# Reading a Binding Site, Change by Change: A Minibinder for Phosphoribosylpyrophosphate Synthetase

How does a small helical protein hold a surface that is greasy in one place and charged in the next? The target, phosphoribosylpyrophosphate synthetase from Actinomycetota (possibly one domain of it), poses that problem. Its site combines a helix lined with small nonpolar residues, strands that mix nonpolar and charged side chains, and loops with exposed backbone. A binder must cover the grease, pair the charges and satisfy the backbone, all with one rigid shape.

Target sequence: MSDPMDTLTERMRQLQSAGWIHEITFDAGWLTCRKCGEWASPEDVAISKSYRFEGTSDPGDEAILFAIIMPCDHHGLLTAAYGHDAPPEVADIVTRLHLGNP

Starting minibinder, 75 residues: NNHLNNPLEAARQIAIVAVGILTIFQELKEELGDKVTVELVKREVRKWAQRKGVSEDYIELGFRKGDKLLERLFQ

Modelled complex:
């Protein structure tokens, strides 16, 4: 039994402890690593794993967490809403991603 | 059904289906390894999307928009 907010936060902390310490953001079709400012298209990054969070008390606030490896080799985290509040670009991003090879 | 004529809502529903494709594939792959098939993934995504209230038309649109994602997951 866990709070959906705590579950997302706990997963992020676990991944950060494992080296996924950078923030990845998305804007206008591009992913950006905040550490170095480098950007990439979704086809050019590797997704190590994705985690779906399906809120139990607010069905409109579902979120997805991506563990991403940027071309600059920084390991970072991207979160996005995917339910009712999803930005319209989320479909474009998700459909263009590649699962990375270990 | 006014939701079929709303481009913003269509994008949101497609996003739901695409997230389902990616994450349910990952769950099934972890459980079944190489036995996972496109048909199994689509069946499970459809069931999950229906529970989220995605209409059948948007489920089919999401699968069309997610065709290349599906192909890449199985390569």
């Amino acid at each position: 039994m866990s709070d959906p907010m705590d579950t997302l936060t706990e997963r992020m902390r676990q991944l950060q402890s494992a080296g996924w310490i950078h923030e990845i953001t998305f804007d206008a079709g591009w992913l950006t690593c905040r550490k170095c400012g480098e950007w990439a298209s979704p086809e050019d990054v590797a997704i190590s794993k994705s985690y779906r969070f399906e809120g139990t008390s607010d069905p409109g606030d579902e979120a997805i967490l991506f563990a991403i490896i940027m071309p600059c080799d920084h390991h970072g985290l991207l979160t996005a809403a995917y339910g009712h509040d999803a930005p319209p670009e989320v479909a474009d991003i998700v459909t263009r991603l590649h699962l990375g090879n270990p | 059904n006014n939701h079929l004529n709303n481009p913003l809502e269509a994008a949101r529903q497609i996003a739901i289906v695409a997230v389902g494709i990616l994450t349910i594939f990952q769950e099934l792959k972890e459980e079944l390894g190489d036995k996972v098939t496109v048909e199994l993934v689509k069946r499970e995504v459809r069931k999950w999307a229906q529970r989220k209230g995605v209409s059948e038309d948007y489920i089919e649109l999401g699968f069309r928009k997610g065709d290349k994602l599906l192909e890449r997951l199985f390569q």

The binder has three helices. Helix 1 provides most of the contact, running from target Pro88 past Val90, Ala91 and Val94 to the strand residues Ser50, Arg52 and Phe66. Helix 2 brings Trp48 and Lys52 to the target's acidic Glu54 and Glu62. Helix 3 places Leu69, Arg72 and Leu73 near Thr95 to Leu99.

All the structures and binding outcomes below come from calculation; nobody has measured them. Each step alters the parent sequence, meaning the best design so far, and a change is kept only if it is predicted to improve on that parent. Try guessing each answer before reading it.

## Step 1: Leu22 to Glu, Lys52 to Arg

What happens when Leu22 in helix 1 becomes Glu while Lys52 in helix 2 becomes Arg?

Prediction: computed binding goes down, and the parent sequence stays as it was. In the parent, Leu22 lies against target Ser50, Phe66 and Leu99, while Lys52 forms salt bridges with target Glu54 and Glu62. The model gives no reliable placement for the double variant, so its new contacts are unknown. Arg keeps the positive charge at 52, so the likelier problem, as an inference, is a charged Glu facing Phe66 and Leu99. The pair was not separated.

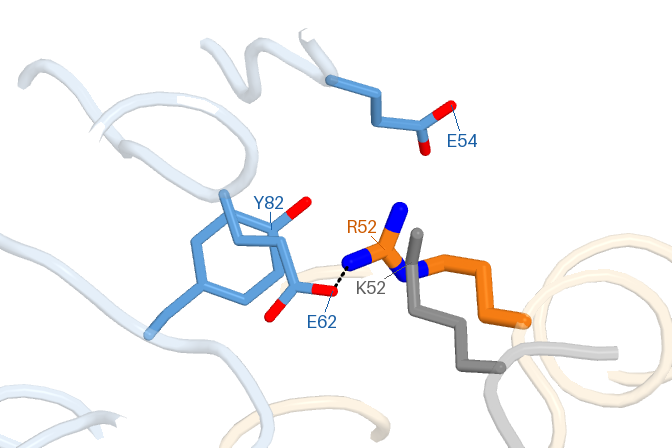
Lys52 to Arg in close-up, old side chain gray and new one orange, with target residues Glu54, Glu62 and Tyr82 in blue. These views use one predicted model apiece and draw its polar contacts as dashes; a bond that most other predictions lack is treated as absent in the text.

## Step 2: Gln26 to Glu, Glu27 to Tyr

Can two neighbors near the end of helix 1 change together, Gln26 to Glu and Glu27 to Tyr?

Prediction: this is a poorer predicted binder than the parent sequence, which is retained. Gln26 hydrogen-bonds to target Ser50, both to its backbone and to its side chain, and also touches Leu99. Glu27 forms a salt bridge with target Arg52. No trustworthy pose comes back for the variant. Tyr carries no charge to pair with Arg52, which may account for some of the loss, but the effect of Glu26 cannot be told apart here.

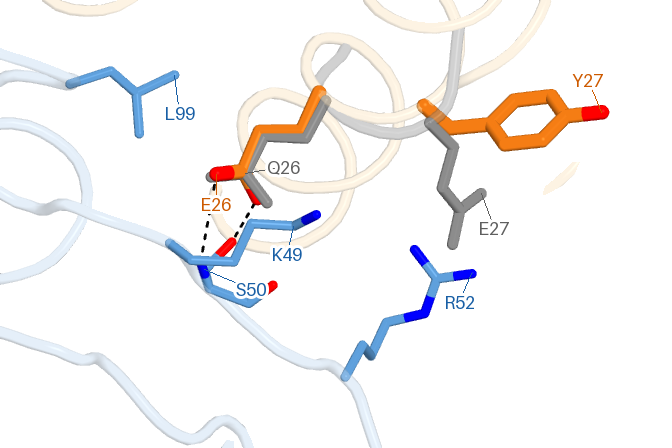
Gln26 to Glu and Glu27 to Tyr in close-up, with target residues Lys49, Ser50, Arg52 and Leu99.

## Step 3: Arg72 to Ile

Does helix 3 need a charged residue at position 72, or will a greasy Ile serve?

Prediction: with Ile, computed binding goes down, so Arg72 remains. The Arg side chain hydrogen-bonds to the target backbone at Thr95 and Leu97 and lies along Arg96. Ile72 only grazes His98. Elsewhere the contacts shuffle: binder Leu69 gains His98, for example, while Ile14 loses Ala91 and Leu22 loses Leu99. A plausible reason is that Ile's nonpolar side chain cannot replace the hydrogen bonds.

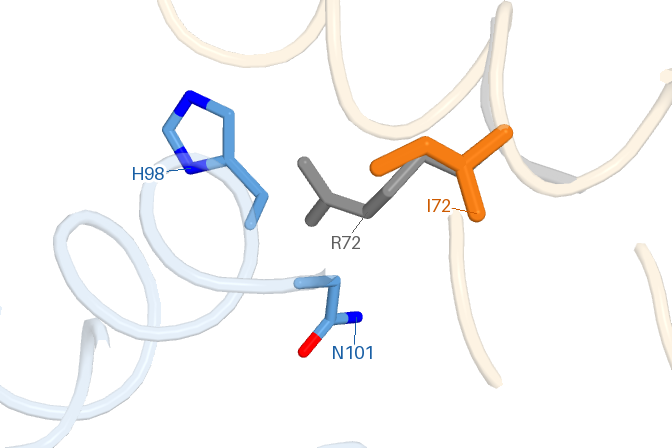
Arg72 to Ile in close-up, the old binder laid onto the new pose, with target residues His98 and Asn101.

## Step 4: Arg72 to His

If position 72 becomes His, a polar residue that can still hydrogen-bond, how does the design fare?

Prediction: His72 also makes a poorer predicted binder, and the parent sequence is unchanged. What is at stake is the same set of Arg72 contacts with the target backbone at Thr95 and Leu97 and with Arg96. The variant's pose is too uncertain to show what replaces them. His is shorter than Arg, so it may not reach as far; that is an inference.

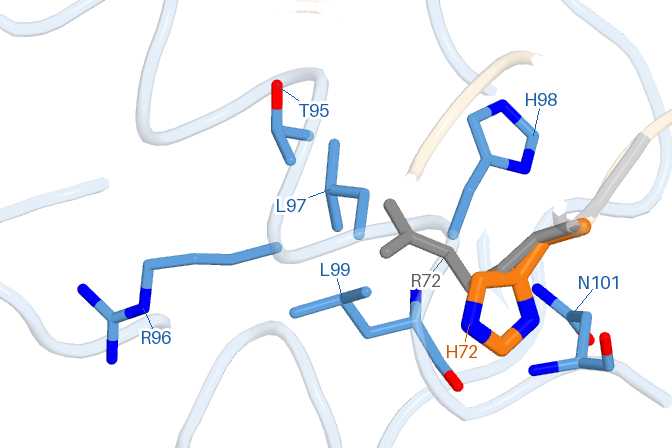
Arg72 to His in close-up, with target residues Thr95, Arg96, Leu97, His98, Leu99 and Asn101.

## Step 5: Gly66 to Ser

What does a small hydroxyl side chain do at position 66 of helix 3, where the parent has Gly?

Prediction: computed binding goes up, and Ser66 joins the parent sequence. The local contact hardly alters, since both Gly66 and Ser66 just brush target Thr95. The one gain is at a distance, where binder Val19 now also rests against target Val94. These contacts do not really explain the improvement.

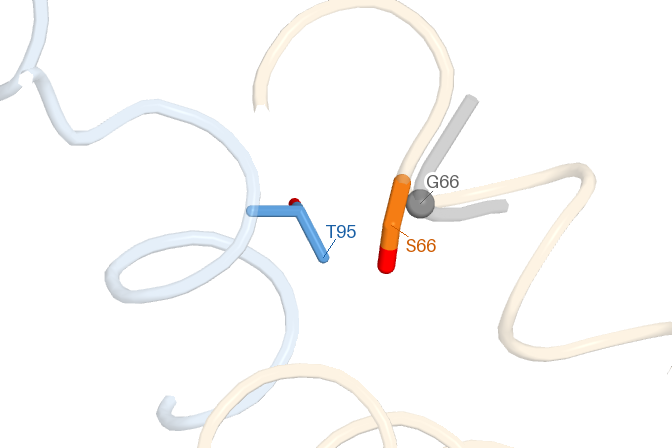
Gly66 to Ser in close-up, with target residue Thr95.

## Step 6: Val19 to Asp

How would an acidic side chain behave at position 19, in the middle of helix 1?

Prediction: computed binding goes down by a large margin, and Val19 stays. Val19 sits among target Arg52, Ile64, Tyr82 and Val94. Asp might in principle attract Arg52, yet the model finds no dependable pose for it. The likely cost is placing a negative charge beside nonpolar Ile64 and Val94.

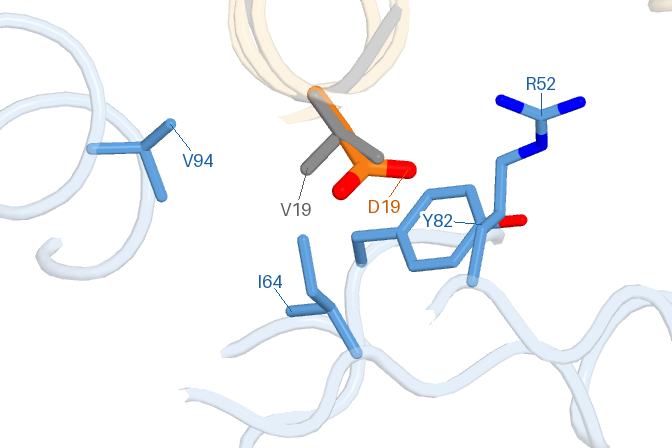
Val19 to Asp in close-up, the variant laid onto the earlier design's pose, with target residues Arg52, Ile64, Tyr82 and Val94.

## Step 7: Leu69 to Phe

Is there something to gain from a larger, aromatic side chain at position 69 in helix 3?

Prediction: the Phe variant is a poorer predicted binder, so Leu69 is kept. Leu69 rests on target Thr95; Phe69 covers both Thr95 and Val94. Around it, binder Leu22 picks up Val94 while Val19 lets go of it. Phe's extra bulk may disturb neighbors that already fit, though the contacts alone do not settle the matter.

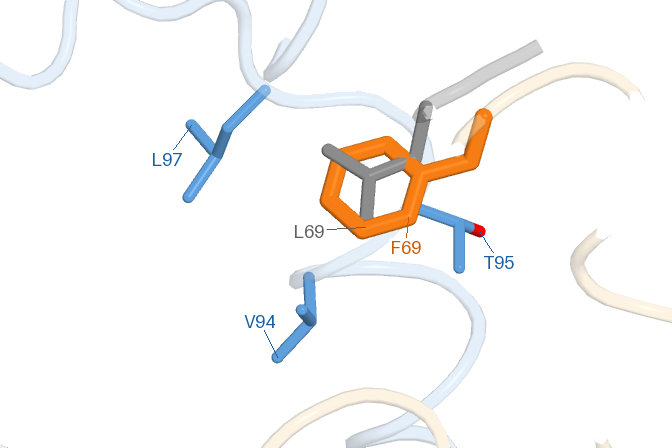
Leu69 to Phe in close-up, with target residues Val94, Thr95 and Leu97.

## Step 8: Val19 to Met

Position 19 again, this time with a side chain that stays nonpolar: does Met do the job of Val?

Prediction: it makes a far poorer predicted binder, and the parent sequence holds. The contacts at risk are those of Val19 with target Arg52, Ile64, Tyr82 and Val94, and the model offers no firm picture of where Met19 goes. Since Met is also nonpolar, its greater length is the likelier difficulty, which would suggest limited room here.

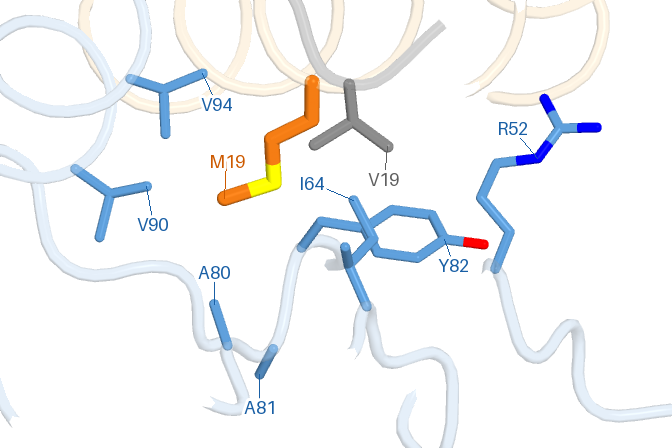
Val19 to Met in close-up, with target residues Arg52, Ile64, Ala80, Ala81, Tyr82, Val90 and Val94.

## Step 9: Leu22 to Ile

Leu and Ile contain the same atoms in a different arrangement. Does swapping one for the other matter at position 22 in helix 1?

Prediction: yes, this is a better predicted binder, and Ile22 enters the parent sequence. Leu22 touches target Ser50, Phe66 and Leu99; Ile22 touches Ile47 and Phe66 instead. There are losses too, as Val19 drops Val94 and Lys52 drops its salt bridge with Glu54. One inference is that Ile's branched shape suits the nonpolar pair of Ile47 and Phe66.

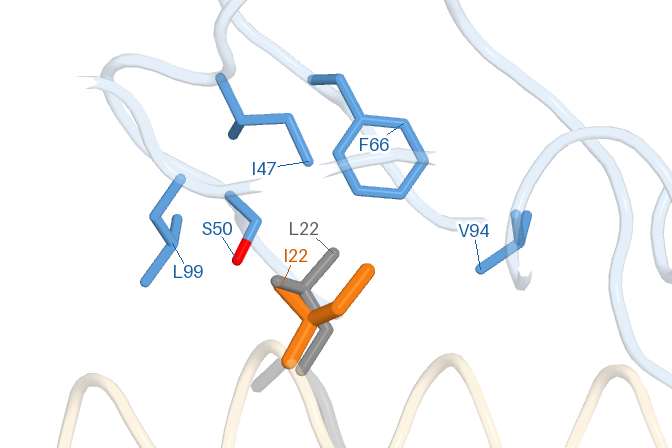
Leu22 to Ile in close-up, with target residues Ile47, Ser50, Phe66, Val94 and Leu99.

## Step 10: Ile16 to Leu, Gln26 to Glu

What follows when two helix 1 residues change at once, Ile16 to Leu and Gln26 to Glu?

Prediction: computed binding goes up, and both changes are carried forward. Leu16 touches target Tyr82 more lightly than Ile16 did. Glu26 keeps the hydrogen bonds to the backbone and side chain of Ser50, still meets Leu99, and now lies against Lys49 as well. Lys52 regains its salt bridge with Glu54, while Arg72 loses its contact with Arg96. Glu's negative charge beside positive Lys49 is a reasonable source of benefit, but the two changes were not tested apart.

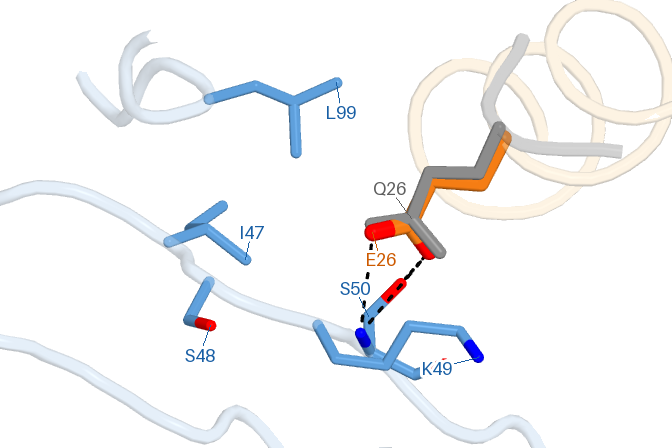
Gln26 to Glu in close-up, with target residues Ile47, Ser48, Lys49, Ser50 and Leu99.

## Step 11: Ala18 to Ser, Leu73 to Ala

Can the binder afford Ser in place of Ala18 in helix 1, together with Ala in place of Leu73 in helix 3?

Prediction: the pair gives a poorer predicted binder, and neither change is kept. Ala18 touches target Val94 and Thr95, and Ser18 keeps only Val94. Position 73 still meets Leu99, though with a much smaller side chain. Nearby, Leu69 trades Thr95 for Leu99, and Ile22 trades Ile47 for Leu99. Less nonpolar surface against the target is a fair inference, with the blame undivided.

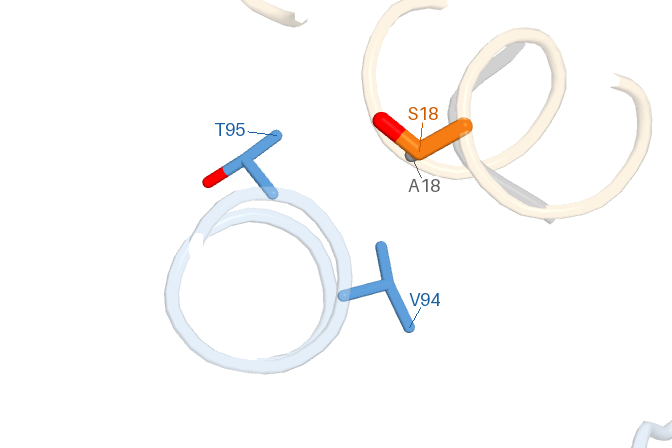
Ala18 to Ser in close-up, with target residues Val94 and Thr95.

## Step 12: Phe25 to Tyr, Lys65 to Met, Asp67 to Glu

What do three changes do together: Phe25 to Tyr in helix 1, with Lys65 to Met and Asp67 to Glu in helix 3?

Prediction: computed binding falls a long way, and the parent sequence is kept. Phe25 rests on target Leu99, whereas Tyr25 has no lasting contact. Lys65 only brushed Thr95 and Met65 does not, while position 67 stays clear of the target throughout. Ile22 also moves, leaving Ile47 and Phe66 for Val94 and His98. Tyr's added hydroxyl may sit poorly beside Leu99, but the trio was never split.

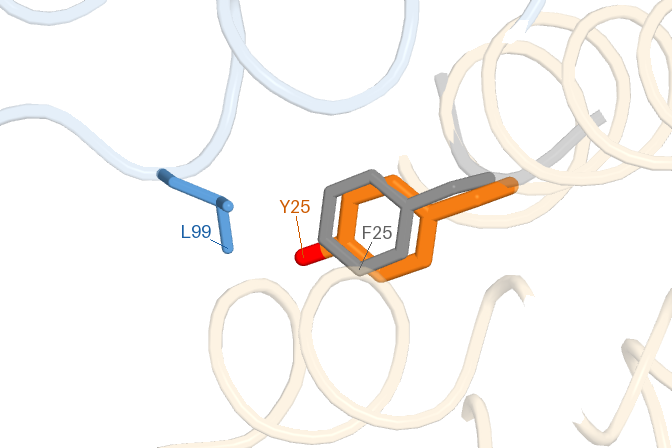
Phe25 to Tyr in close-up, with target residue Leu99.

## Step 13: Ile14 to Thr, Glu31 to Lys

In helix 1, how does the design respond to Ile14 becoming Thr and Glu31 becoming Lys?

Prediction: this is a much poorer predicted binder, so both original residues stay. Ile14 lies against target Ala91, and Thr14 merely grazes it. Residue 31 is away from the target before and after. The weaker touch at Ala91 seems too small to explain so large a drop, and which change is responsible remains open.

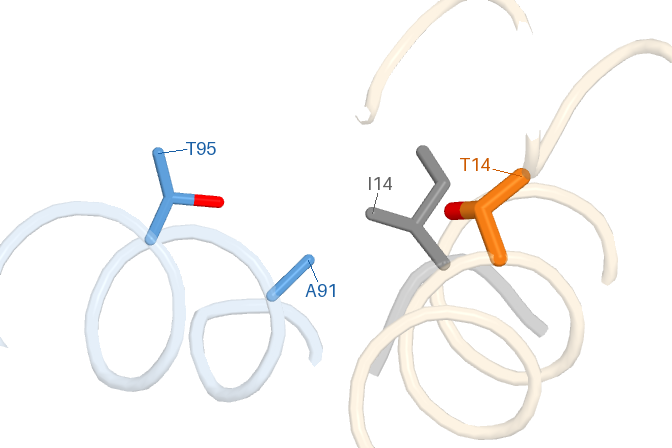
Ile14 to Thr in close-up, with target residues Ala91 and Thr95.

## Step 14: Gln13 to Lys, Ile14 to Thr, Glu27 to Asp

Thr14 returns with different company: what if it comes with Gln13 to Lys and Glu27 to Asp, all in helix 1?

Prediction: computed binding goes up, and all three changes enter the parent sequence. This time Thr14 keeps its contact with target Ala91. Lys13, like Gln13, does not touch the target, and Asp27 gives up what was only a faint contact with Arg52. The gain appears at binder Arg12, which now lies against Asp85 and Ala86. Opposite charges on Arg12 and Asp85 may help, but no single change can claim the credit.

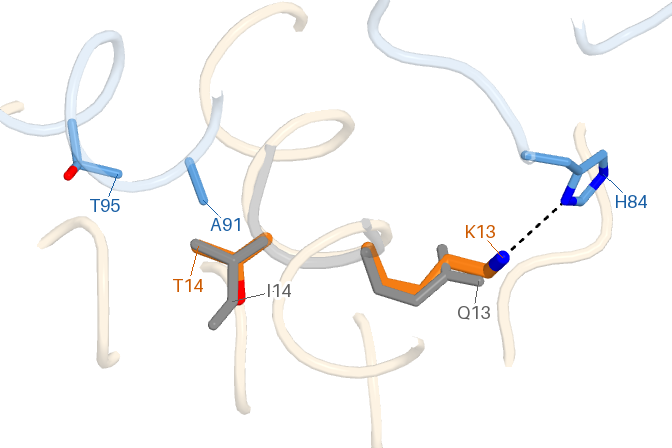
Ile14 to Thr and Gln13 to Lys in close-up, with target residues His84, Ala91 and Thr95.

## Step 15: Ile22 to Ala, Lys52 to Phe

What if Ile22 in helix 1 shrinks to Ala while Lys52 in helix 2 becomes aromatic Phe?

Prediction: the result is a far poorer predicted binder, and the parent sequence stands. Ile22 had held target Ile47 and Phe66; Ala22 only skims Val94 and His98. Lys52 had salt bridges to Glu54 and Glu62, and Phe52 just grazes those residues and Tyr82. Phe25 also loses Leu99. The probable reason is lost nonpolar bulk at one position and lost positive charge at the other, in unknown proportions.

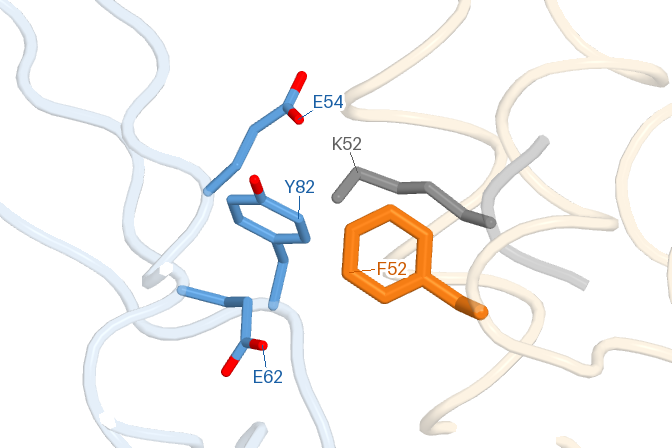
Lys52 to Phe in close-up, with target residues Glu54, Glu62 and Tyr82.

## Step 16: Arg51 to Glu

Does reversing the charge at position 51 in helix 2 make itself felt?

Prediction: computed binding is about the same, and Arg51 is left in place. Neither Arg51 nor Glu51 makes lasting contact with the target, which fits the flat result.

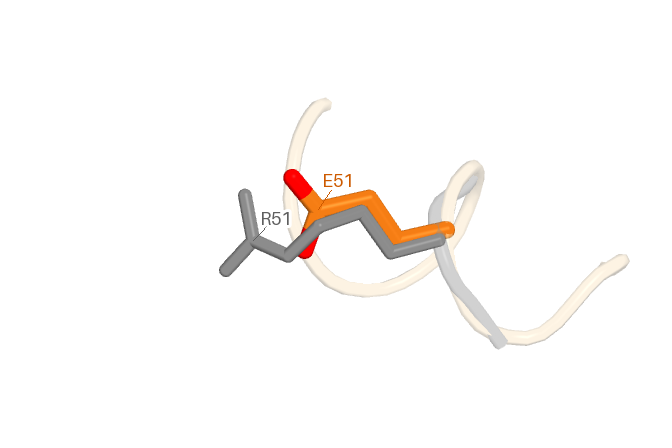
Arg51 to Glu in close-up, with no target residue near enough to be drawn.

## Step 17: Arg43 to Glu

And the same reversal at position 43, also in helix 2?

Prediction: there is essentially no change in computed binding, and the parent keeps Arg43. This side chain also stays clear of the target in both versions, so the swap has little to act on at the interface.

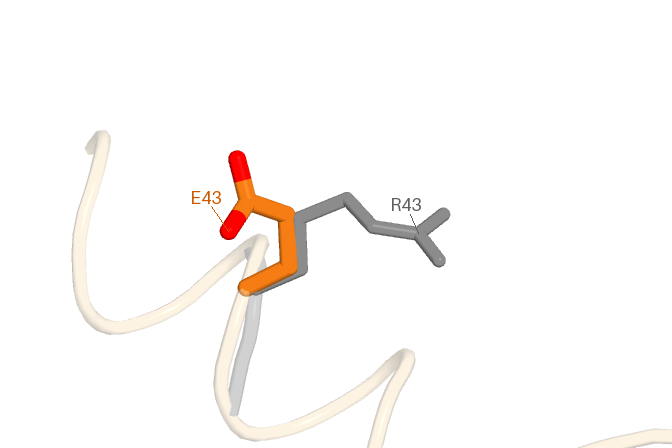
Arg43 to Glu in close-up, with no target residue near enough to be drawn.

## Step 18: Lys13 to Phe, Ala15 to Val, Leu69 to Tyr

Can larger side chains at three positions extend the contact: Lys13 to Phe and Ala15 to Val in helix 1, with Leu69 to Tyr in helix 3?

Prediction: computed binding drops sharply, and none of the three is kept. Phe13 barely reaches target His84. Val15 keeps Val90 and Ala91 and adds Val94, while Tyr69 leaves Thr95 for His98 and Pro102. Meanwhile Leu8 and Ala11 both lose Pro88, and Arg12 loses Asp85. The added bulk may push helix 1 away from that end of the site, though the three changes cannot be ranked.

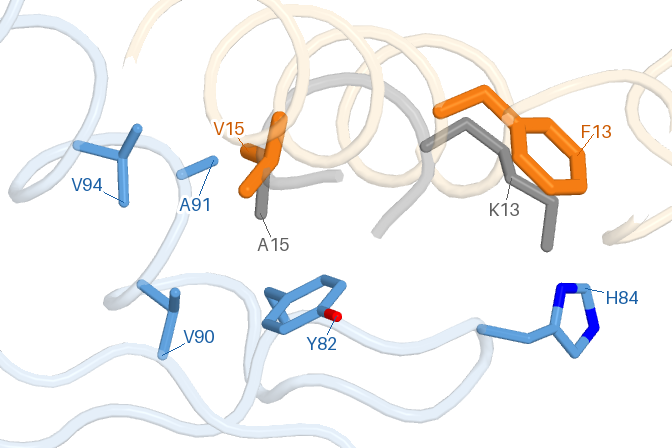
Ala15 to Val and Lys13 to Phe in close-up, with target residues Tyr82, His84, Val90, Ala91 and Val94.

## The final design

The best design overall is the parent sequence as it stood after Step 14. It carries Lys13, Thr14, Leu16, Ile22, Glu26, Asp27 and Ser66, and is predicted to bind far better than the starting design.

Final sequence: NNHLNNPLEAARKTALVAVGIITIFEDLKEELGDKVTVELVKREVRKWAQRKGVSEDYIELGFRKSDKLLERLFQ

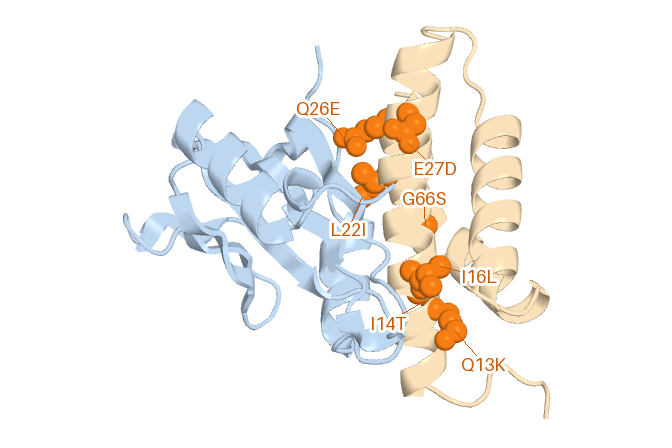
The whole final complex, target pale blue and binder pale orange, with the side chains that differ from the start shown as orange spheres.

## What this target wants from a binder

The predictions favor a helix 1 with a snug, nonpolar face. Position 19 is the strictest: Val fits among Arg52, Ile64, Tyr82 and Val94, while Asp and Met, each tested alone, are both far worse. Position 22 favors Ile against Ile47 and Phe66; Glu and Ala there both appear in losing pairs. Phe25 against Leu99, and small Ala15 and Ala18 along the target helix, look worth keeping, though their replacements were tested only in company.

Polar side chains matter where the target offers a partner. Arg72 is well supported, since neither Ile nor His replaces it at the backbone near Thr95 and Leu97. Lys52 suits acidic Glu54 and Glu62. Residue 26 should hold Ser50, and Glu does so beside Lys49, although it lost in one pairing and won in another. Arg12 serves the loop at His84 to Ala86.

In helix 3, Leu69 is preferred to Phe, and Ser66 to Gly. Thr14 depends on its companions, so it calls for caution. Positions 43 and 51 tolerate a charge reversal and can be chosen for other reasons. What the predictions advise against is charge in the greasy center, extra bulk where the fit is already close, and the loss of a side chain that pairs with a target charge or backbone.